# Mutating a helical minibinder against a VOC domain

The target is a VOC domain-containing protein, a member of the vicinal oxygen chelate superfamily. The site is a stretch of β-strands and adjoining loops that mixes hydrophobic and polar side chains. Everything said here about structures and binding comes from computation, not measurement.

Target sequence: MNWTLEVVIVPVSDVDRAKEFYASKLGFAVDHDTAGPGFRIVQLTPPGSGCSVVIGYGAVPDMPAGSLKGLQLVVNDLDAARAQLVGRGVEVSEIVVYGANGPRPREEGDDLNNVGFVNFADPDGNAWAVQQITNRS

Starting binder, 70 residues: MTKEDIKENIEVLKEMAEKILKIKKRSYGVFGDEIVEMIRKAKIDDPEFKKEVDKQLDELEKRFIDLLNQ

Structure prediction before any mutation:
């Protein structure tokens, strides 16, 4: 049996600000933006993913804004992804490489596959990592 | 939630039902059910208004279920 993660609810304090971050700066597709008195739901899907981020209030669980810390994306090309985020105004960490002694700054000639990471946070402090995986075998 | 808020949220639900086949994410219909449940939990002191609200919510809930099964 194959399982797919469909939705992750990301707790934010300002839905318009978060929507701008996820849609404009991360490039997630806005699937819908639905609101009424006492609620708002914005669903955003990363390109190439079947899983969506959902932000909102009222019709989503009430969790402390910025409280998610373990969110992770995978990309084919970490240098390209980092450059895109920086060019869009996201404060992104330097690339680190994980080895036997934990993470260290990337050096020229490093193979980033499986071990290369950057980190960033959304405006509320929900924390994301991006890992390079060029092939999974 | 005020009487006006409830009426407005029912109209949002009707709009969601119209859009459900265009939006490629099946979770959209599940969020329709979440909004229905939010309205059902609202305190309504007017018995005639409550009766009308419950009737419209029952119809909308059935409509969302039918659309999700397509």
């Amino acid at each position: 049996m194959n399982w797919t993660l469909e939705v992750v609810i990301v707790p934010v304090s300002d839905v318009d600000r978060a929507k701008e971050f996820y849609a404009s700066k991360l490039g997630f597709a806005v699937d819908h933006d639905t609101a009424g008195p006492g609620f708002r739901i914005v669903q955003l899907t990363p390109p190439g993913s079947g899983c969506s981020v959902v932000i909102g209030y009222g019709a989503v669980p009430d969790m402390p804004a910025g409280s998610l810390k373990g969110l992770q994306l995978v990309v084919n090309d970490l240098d390209a992804a980092r450059a895109q985020l920086v060019g869009r105004g996201v404060e992104v960490s330097e690339i680190v490489v994980y080895g036997a002694n934990g993470p260290r700054p990337r050096e020229e000639g490093d193979d980033l596959n499986n071990v290369g990471f950057v980190n960033f946070a959304d405006p509320d402090g929900n924390a994301w990592a991006v890992q390079q995986i060029t092939n999974r075998s | 939630m005020t009487k006006e808020d409830i009426k407005e949220n029912i109209e949002v639900l009707k709009e969601m039902a119209e859009k459900i086949l265009k939006i490629k994410k099946r979770s959209y219909g599940v969020f329709g059910d979440e909004i229905v449940e939010m309205i059902r939990k609202a305190k309504i002191d007017d018995p005639e208004f409550k009766k009308e609200v419950d009737k419209q919510l029952d119809e909308l809930e059935k409509r969302f279920i039918d659309l999700l099964n397509q």

At the start, the binder's first helix lay against target Thr34, Pro37 and Phe39. The following loop reached target Asp31, His32, Gln43 and Gly50, and the second helix met His32, Phe39, Ile41, Gln43 and Val54. Each trial mutated the incumbent, meaning the best design so far. All mutations below are in the binder.

## Trial 1

Asn9→Leu/Phe31→Leu was predicted to bind far worse and was dropped. Asn9, in helix 1, had hydrogen-bonded to the backbone of target Pro37, which a leucine side chain cannot do. Phe31, in helix 2, had rested on target Ile41 and Val54, a hydrophobic patch that leucine might cover less fully. The mutant could not be placed reliably, so either loss may have mattered.

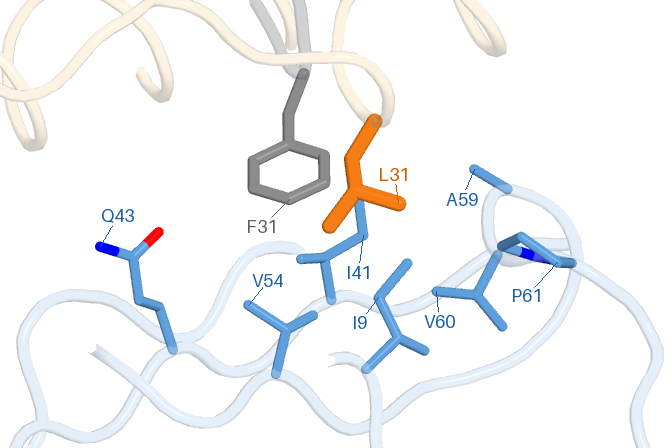
Phe31→Leu near target Ile41, Gln43 and Val54, with the old side chain gray, the new one orange and target residues blue. Here and below, any dashes link polar atoms that lie close in one sampled model; the text follows the consensus of the predictions, so the two can differ.

## Trial 2

With Asn9→Gly/Lys25→Leu/Met38→Arg, predicted affinity fell sharply, and the starting design stayed. No trustworthy binding mode emerged. Glycine removed the hydrogen-bonding side chain at position 9 and tends to loosen helices. Leucine replaced a loop lysine that had lain against target Asp31 and Gln43 and bonded to the Gly50 backbone. Arginine put a charge where Met38 had touched target Phe39. Any of these could have been responsible.

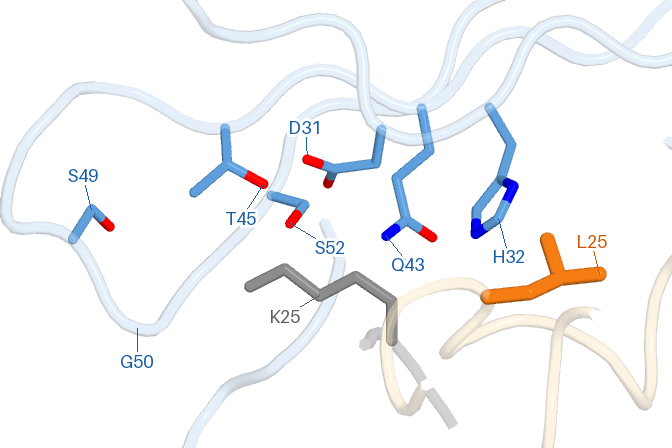
Lys25→Leu near target Asp31, Gln43, Thr45 and Gly50.

## Trial 3

Glu34→Ala/Ile35→Val was predicted to bind better and became the incumbent. Both positions are in helix 2. Glu34 had only grazed target Ala59, whereas alanine settled against it, and Val35 kept the isoleucine's contact with target Phe39. Smaller side chains may have let the helix sit more snugly, although their contributions were not separated.

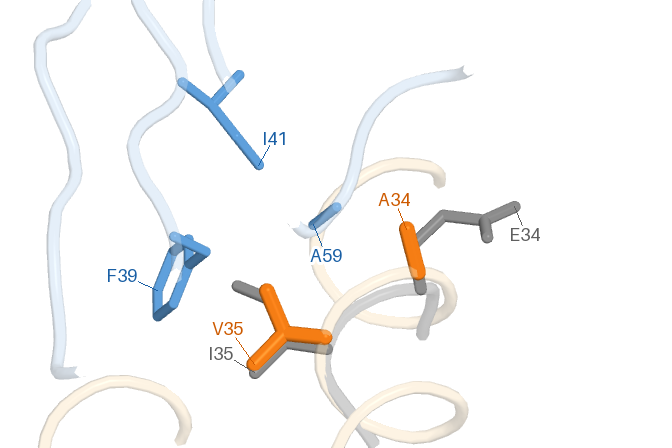
Glu34→Ala and Ile35→Val beside target Phe39, Ile41 and Ala59.

## Trial 4

Asp5→Leu/Glu8→Pro/Phe31→Leu was expected to hurt badly and was discarded. Asp5 and Glu8 had both leaned on target Pro37, and a proline at position 8 would probably distort helix 1. As in trial 1, a design carrying Leu31 had no dependable placement on the target. That cast suspicion on the loss of the aromatic ring, but other risky mutations accompanied it both times.

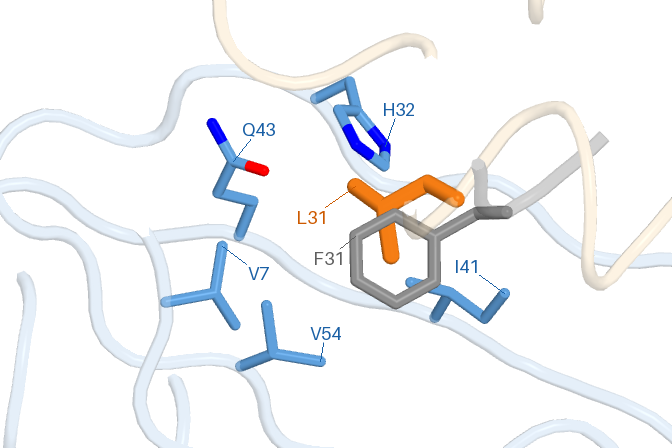
Phe31→Leu among target Val7, His32, Ile41, Gln43 and Val54.

## Trial 5

The predicted effect of Leu21→Pro/Asp33→Leu/Ala34→Asn was positive, and all three were carried forward. Asn34 replaced alanine's simple contact with a hydrogen bond to the backbone of target Ala59. An amide suits an exposed loop backbone, so this was a plausible source of the gain. Positions 21 (helix 1) and 33 (helix 2) had no consistent target contact before or after, but could have helped through the binder's shape.

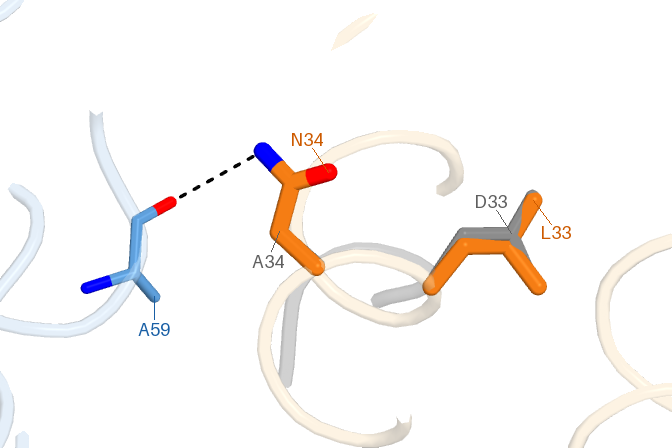
Ala34→Asn and Asp33→Leu, shown with target Ala59.

## Trial 6

Predicted affinity dropped steeply with Ile23→His/Lys25→Glu/Val35→Met, leaving the incumbent in place. Met35 still reached target Phe39, but His23 lost isoleucine's contact with target His32, and Glu25 came away from target Asp31 and Gln43. Repulsion between the glutamate and Asp31 was a likely contributor. Binder Pro21 now touched His32, and Lys24 touched Asp31 and Thr45, suggesting that the loop had shifted without recovering what it lost.

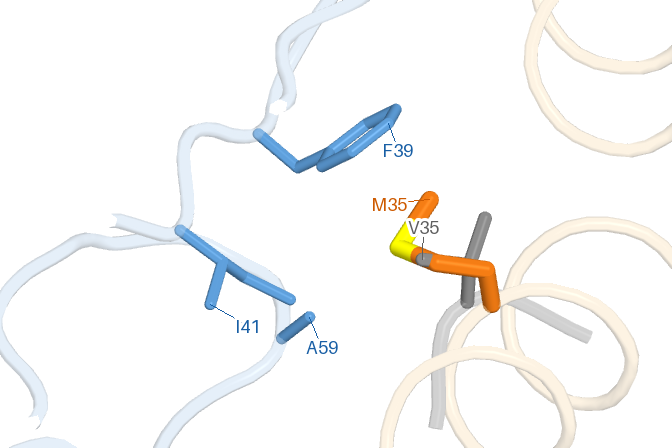
Val35→Met near target Phe39, Ile41 and Ala59.

## Trial 7

Val12→Thr/Ser27→Phe/Asn34→Asp was predicted to bind much worse and was not kept. Thr12, in helix 1, stayed on target Phe39 and added a hydrogen bond to the Ala35 backbone. In helix 2, however, Phe27 exchanged serine's hydrogen bond to target Gln43 for contact with Val7, and Asp34, lacking the amide donor, only brushed Ala59.

The binder loop also changed partners. Ile23 moved from target His32 to Asp31 and Thr45, Lys25 left Asp31 and Gln43, and Lys24 formed a salt bridge with target Glu6. The bulky Phe27 may have displaced the loop, and the new interactions did not compensate.

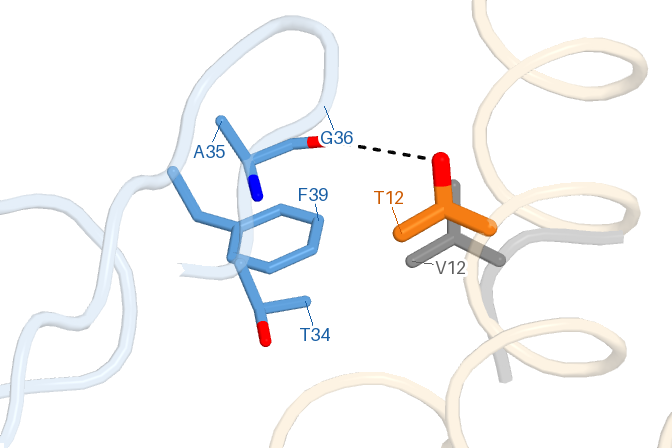
Val12→Thr beside target Thr34, Ala35, Gly36 and Phe39.

## Trial 8

Ile20→Ala/Val35→Ile/Val53→Ala left predicted affinity about the same, so the incumbent stood. Positions 20 (helix 1) and 53 (helix 3) made no lasting target contact, and Ile35 met target Phe39 as valine had. Binder Val12 lost its contact with Phe39, and Asn34 its bond to target Ala59. The contacts did not explain why this cost so little, but they showed that the Asn34 bond was not indispensable.

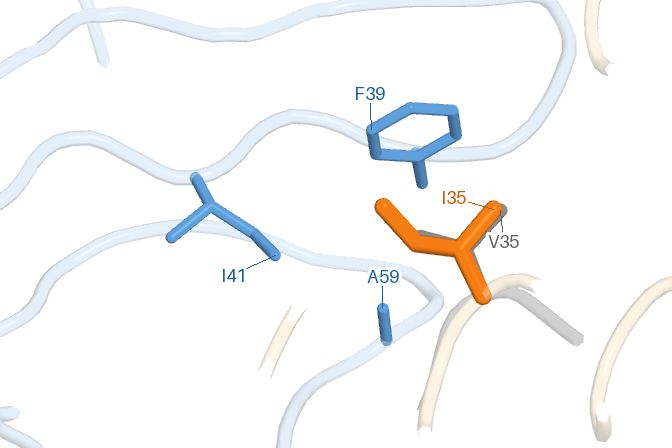
Val35→Ile near target Phe39, Ile41 and Ala59.

## Trial 9

For Met16→Leu/Lys25→Asn/Asn34→Leu, the predicted effect was strongly negative, and the set was rejected. Met16, in helix 1, had lain on target Thr34, while leucine only skimmed Thr34 and His32. Asn25, shorter than lysine and uncharged, no longer held target Asp31 or Gln43. Leu34 could not hydrogen-bond to target Ala59 and hardly reached it. Binder Ser27 also lost its bond to Gln43, so the weakening was spread across the interface.

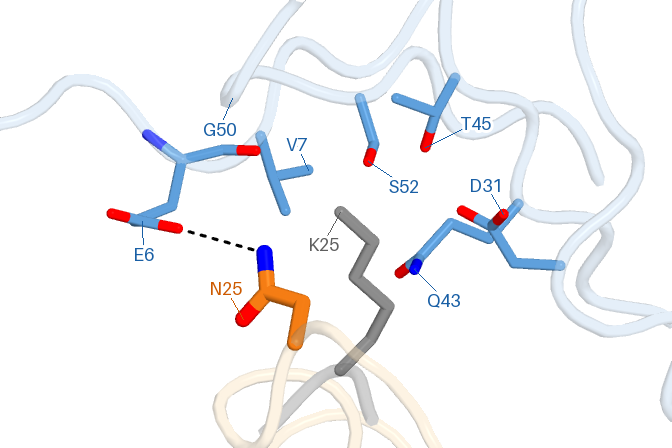
Lys25→Asn near target Asp31, Gln43 and Thr45.

## Trial 10

Ile23→Val/Val35→Ile was predicted to bind worse and was set aside. Both residues kept their target partners, His32 and Phe39 respectively, but Asn34 again lost its bond to target Ala59. Since trial 8 had tolerated both Ile35 and that loss, suspicion fell on Val23, which may have covered His32 less fully. The differing backgrounds left this uncertain.

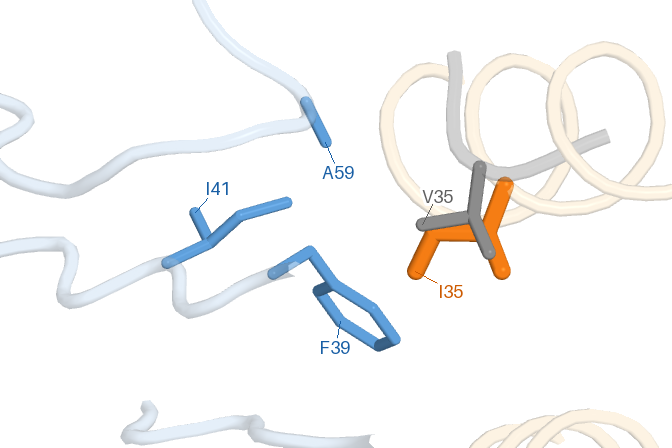
Val35→Ile shown with target Phe39, Ile41 and Ala59.

## Trial 11

Predicted affinity increased with Ile20→Ala/Gly29→Pro/Ile39→Val, giving a new incumbent. None of these positions touched the target consistently, before or after. Elsewhere, binder Lys25 gained a hydrogen bond to target Thr45, while Asn9 lost contact with target Phe39. The effect was presumably indirect. Proline near the start of helix 2 may have stiffened the junction with the loop, though the two smaller side chains could also have adjusted how the helices fit together.

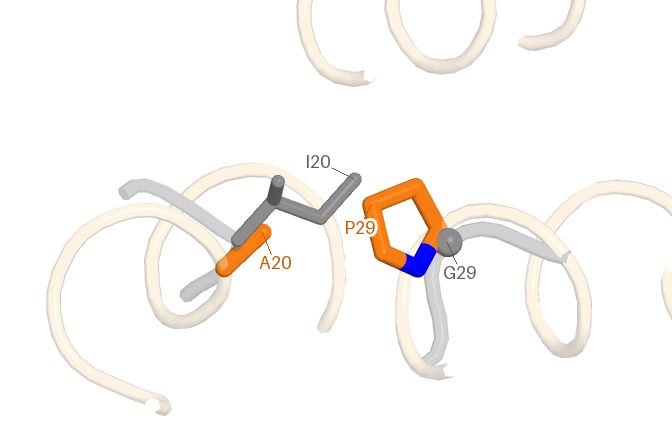
Ile20→Ala and Gly29→Pro, with no target residue close enough to be drawn.

## Trial 12

Val12→Ile/Lys25→His/Val35→Ile was expected to hurt, and the incumbent was retained. Both isoleucines touched target Phe39, and Ile35 also reached Ala59. His25 gave up target Thr45 but hydrogen-bonded to Asp31 and Gln43, while binder Lys24 formed a salt bridge with Asp31. The interface looked well connected, so the contacts gave no clear explanation. Losing Thr45 or crowding Phe39 may have outweighed the additions.

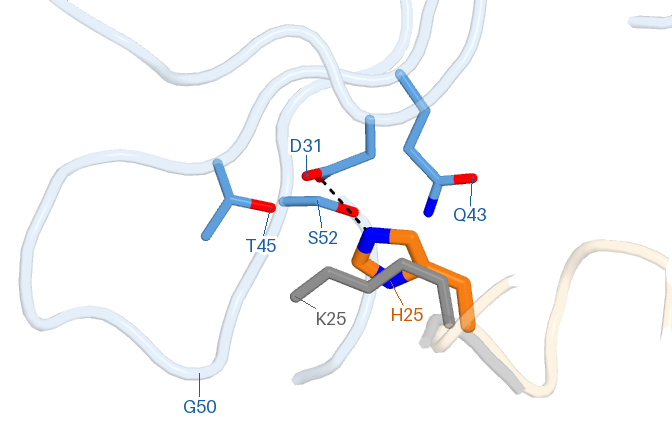
Lys25→His beside target Asp31, Gln43 and Thr45.

## Trial 13

Glu8→Met/Met38→Ser lowered predicted affinity and was not adopted. Met8 kept the contact with target Pro37, but Ser38, in helix 2, no longer reached target Phe39. Binder Asn34 also lost its bond to target Ala59. Methionine's long, flexible side chain fits well against an aromatic ring, so removing it was the more obvious explanation, although Met8 may have contributed.

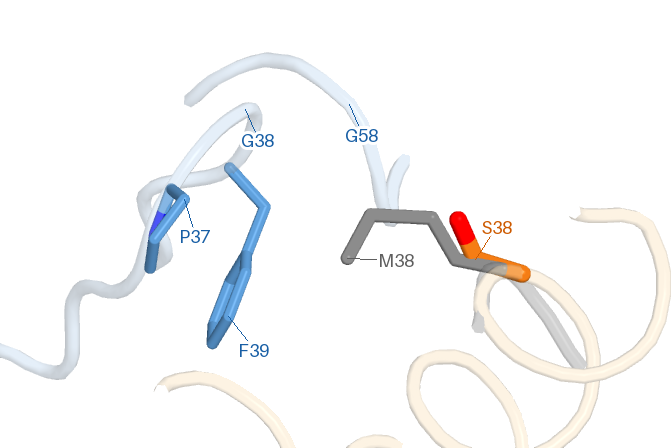
Met38→Ser near target Pro37, Gly38, Phe39 and Gly58.

## Trial 14

Tyr28→Phe/Glu37→Asp/Arg40→Lys made essentially no difference to predicted binding, and the incumbent remained. Phe28 lay against target His32 just as tyrosine had, suggesting that the hydroxyl added little to the ring's contact. The other two mutations, also in helix 2, preserved charge at positions that stayed off the interface.

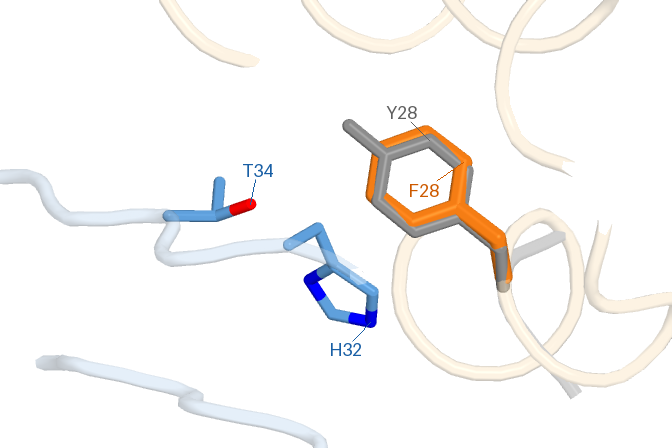
Tyr28→Phe beside target His32 and Thr34.

## Trial 15

Glu8→Met/Asn9→Arg/Met16→Phe was predicted to bind far worse and was dropped. Met8 and Arg9 still touched target Pro37, Arg9 preserved the backbone hydrogen bond, and Phe16 stayed on target Thr34. The contacts therefore did not account for the decline. Added bulk along helix 1 may have spoiled the fit, as might the shift toward positive charge.

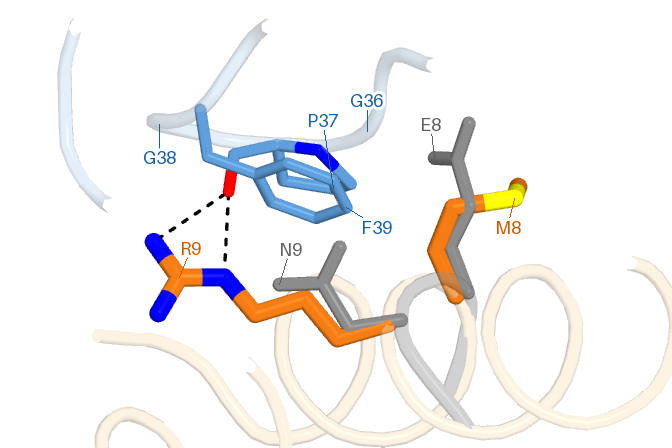
Asn9→Arg and Glu8→Met along target Gly36, Pro37, Gly38 and Phe39.

## Trial 16

Asp5→Phe/Lys25→Tyr caused a large decrease in predicted affinity and was rejected. Phe5 still met target Pro37. Tyr25 kept contact with target Asp31 and Gln43 and the hydrogen bond to Thr45, although it no longer nestled against that threonine. Tyrosine lacks the positive charge that complements Asp31, which could explain the result, but an exposed phenylalanine at position 5 might also have been costly.

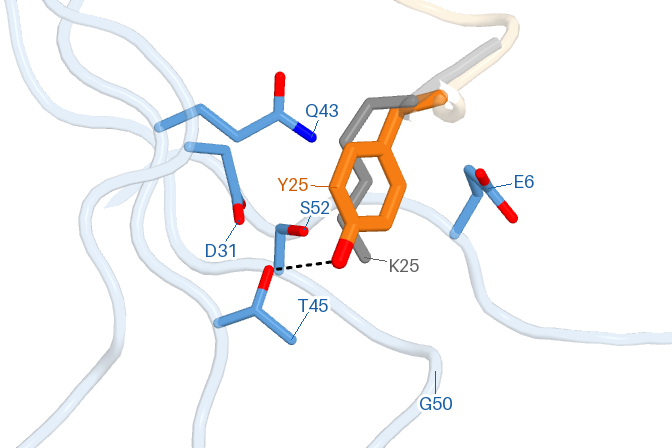
Lys25→Tyr near target Asp31, Gln43 and Thr45.

## The best design and what the target favors

The best design came from trial 11: MTKEDIKENIEVLKEMAEKAPKIKKRSYPVFGLNVVEMVRKAKIDDPEFKKEVDKQLDELEKRFIDLLNQ

Relative to the start, it carried Ile20→Ala/Leu21→Pro/Gly29→Pro/Asp33→Leu/Glu34→Asn/Ile35→Val/Ile39→Val. It was predicted to bind far better, with a confidently modelled interface. Only positions 34 and 35 among these touched the target consistently.

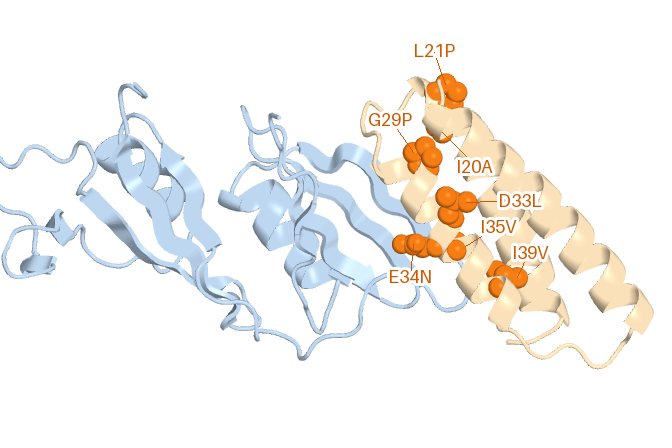
The final complex, with the target pale blue, the binder pale orange and side chains that differ from the start as orange spheres.

Because mutations always came in groups, preferences at single positions are inferences. The predictions favor hydrophobic cover for target Phe39 from binder Val12, Val35 and Met38, and for target Ile41 and Val54 from Phe31. Target His32 suits Ile23 together with an aromatic ring at position 28, either tyrosine or phenylalanine. Along helix 1, they favor Met16 on target Thr34, and Asp5, Glu8 and Asn9 around target Pro37, with Asn9 bonding to its backbone.

On the polar side, the predictions favor a long, positive Lys25 across target Asp31, Gln43 and Thr45, since every design that replaced it fared worse. A small Ser27 supplies a hydrogen bond to Gln43, and Asn34 a plausibly helpful but dispensable one to the Ala59 backbone.

They argue against a negative charge facing target Asp31, bulk at binder position 27, larger side chains along the contact face of helix 1, and shrinking the hydrophobic residues at positions 23, 31 and 38.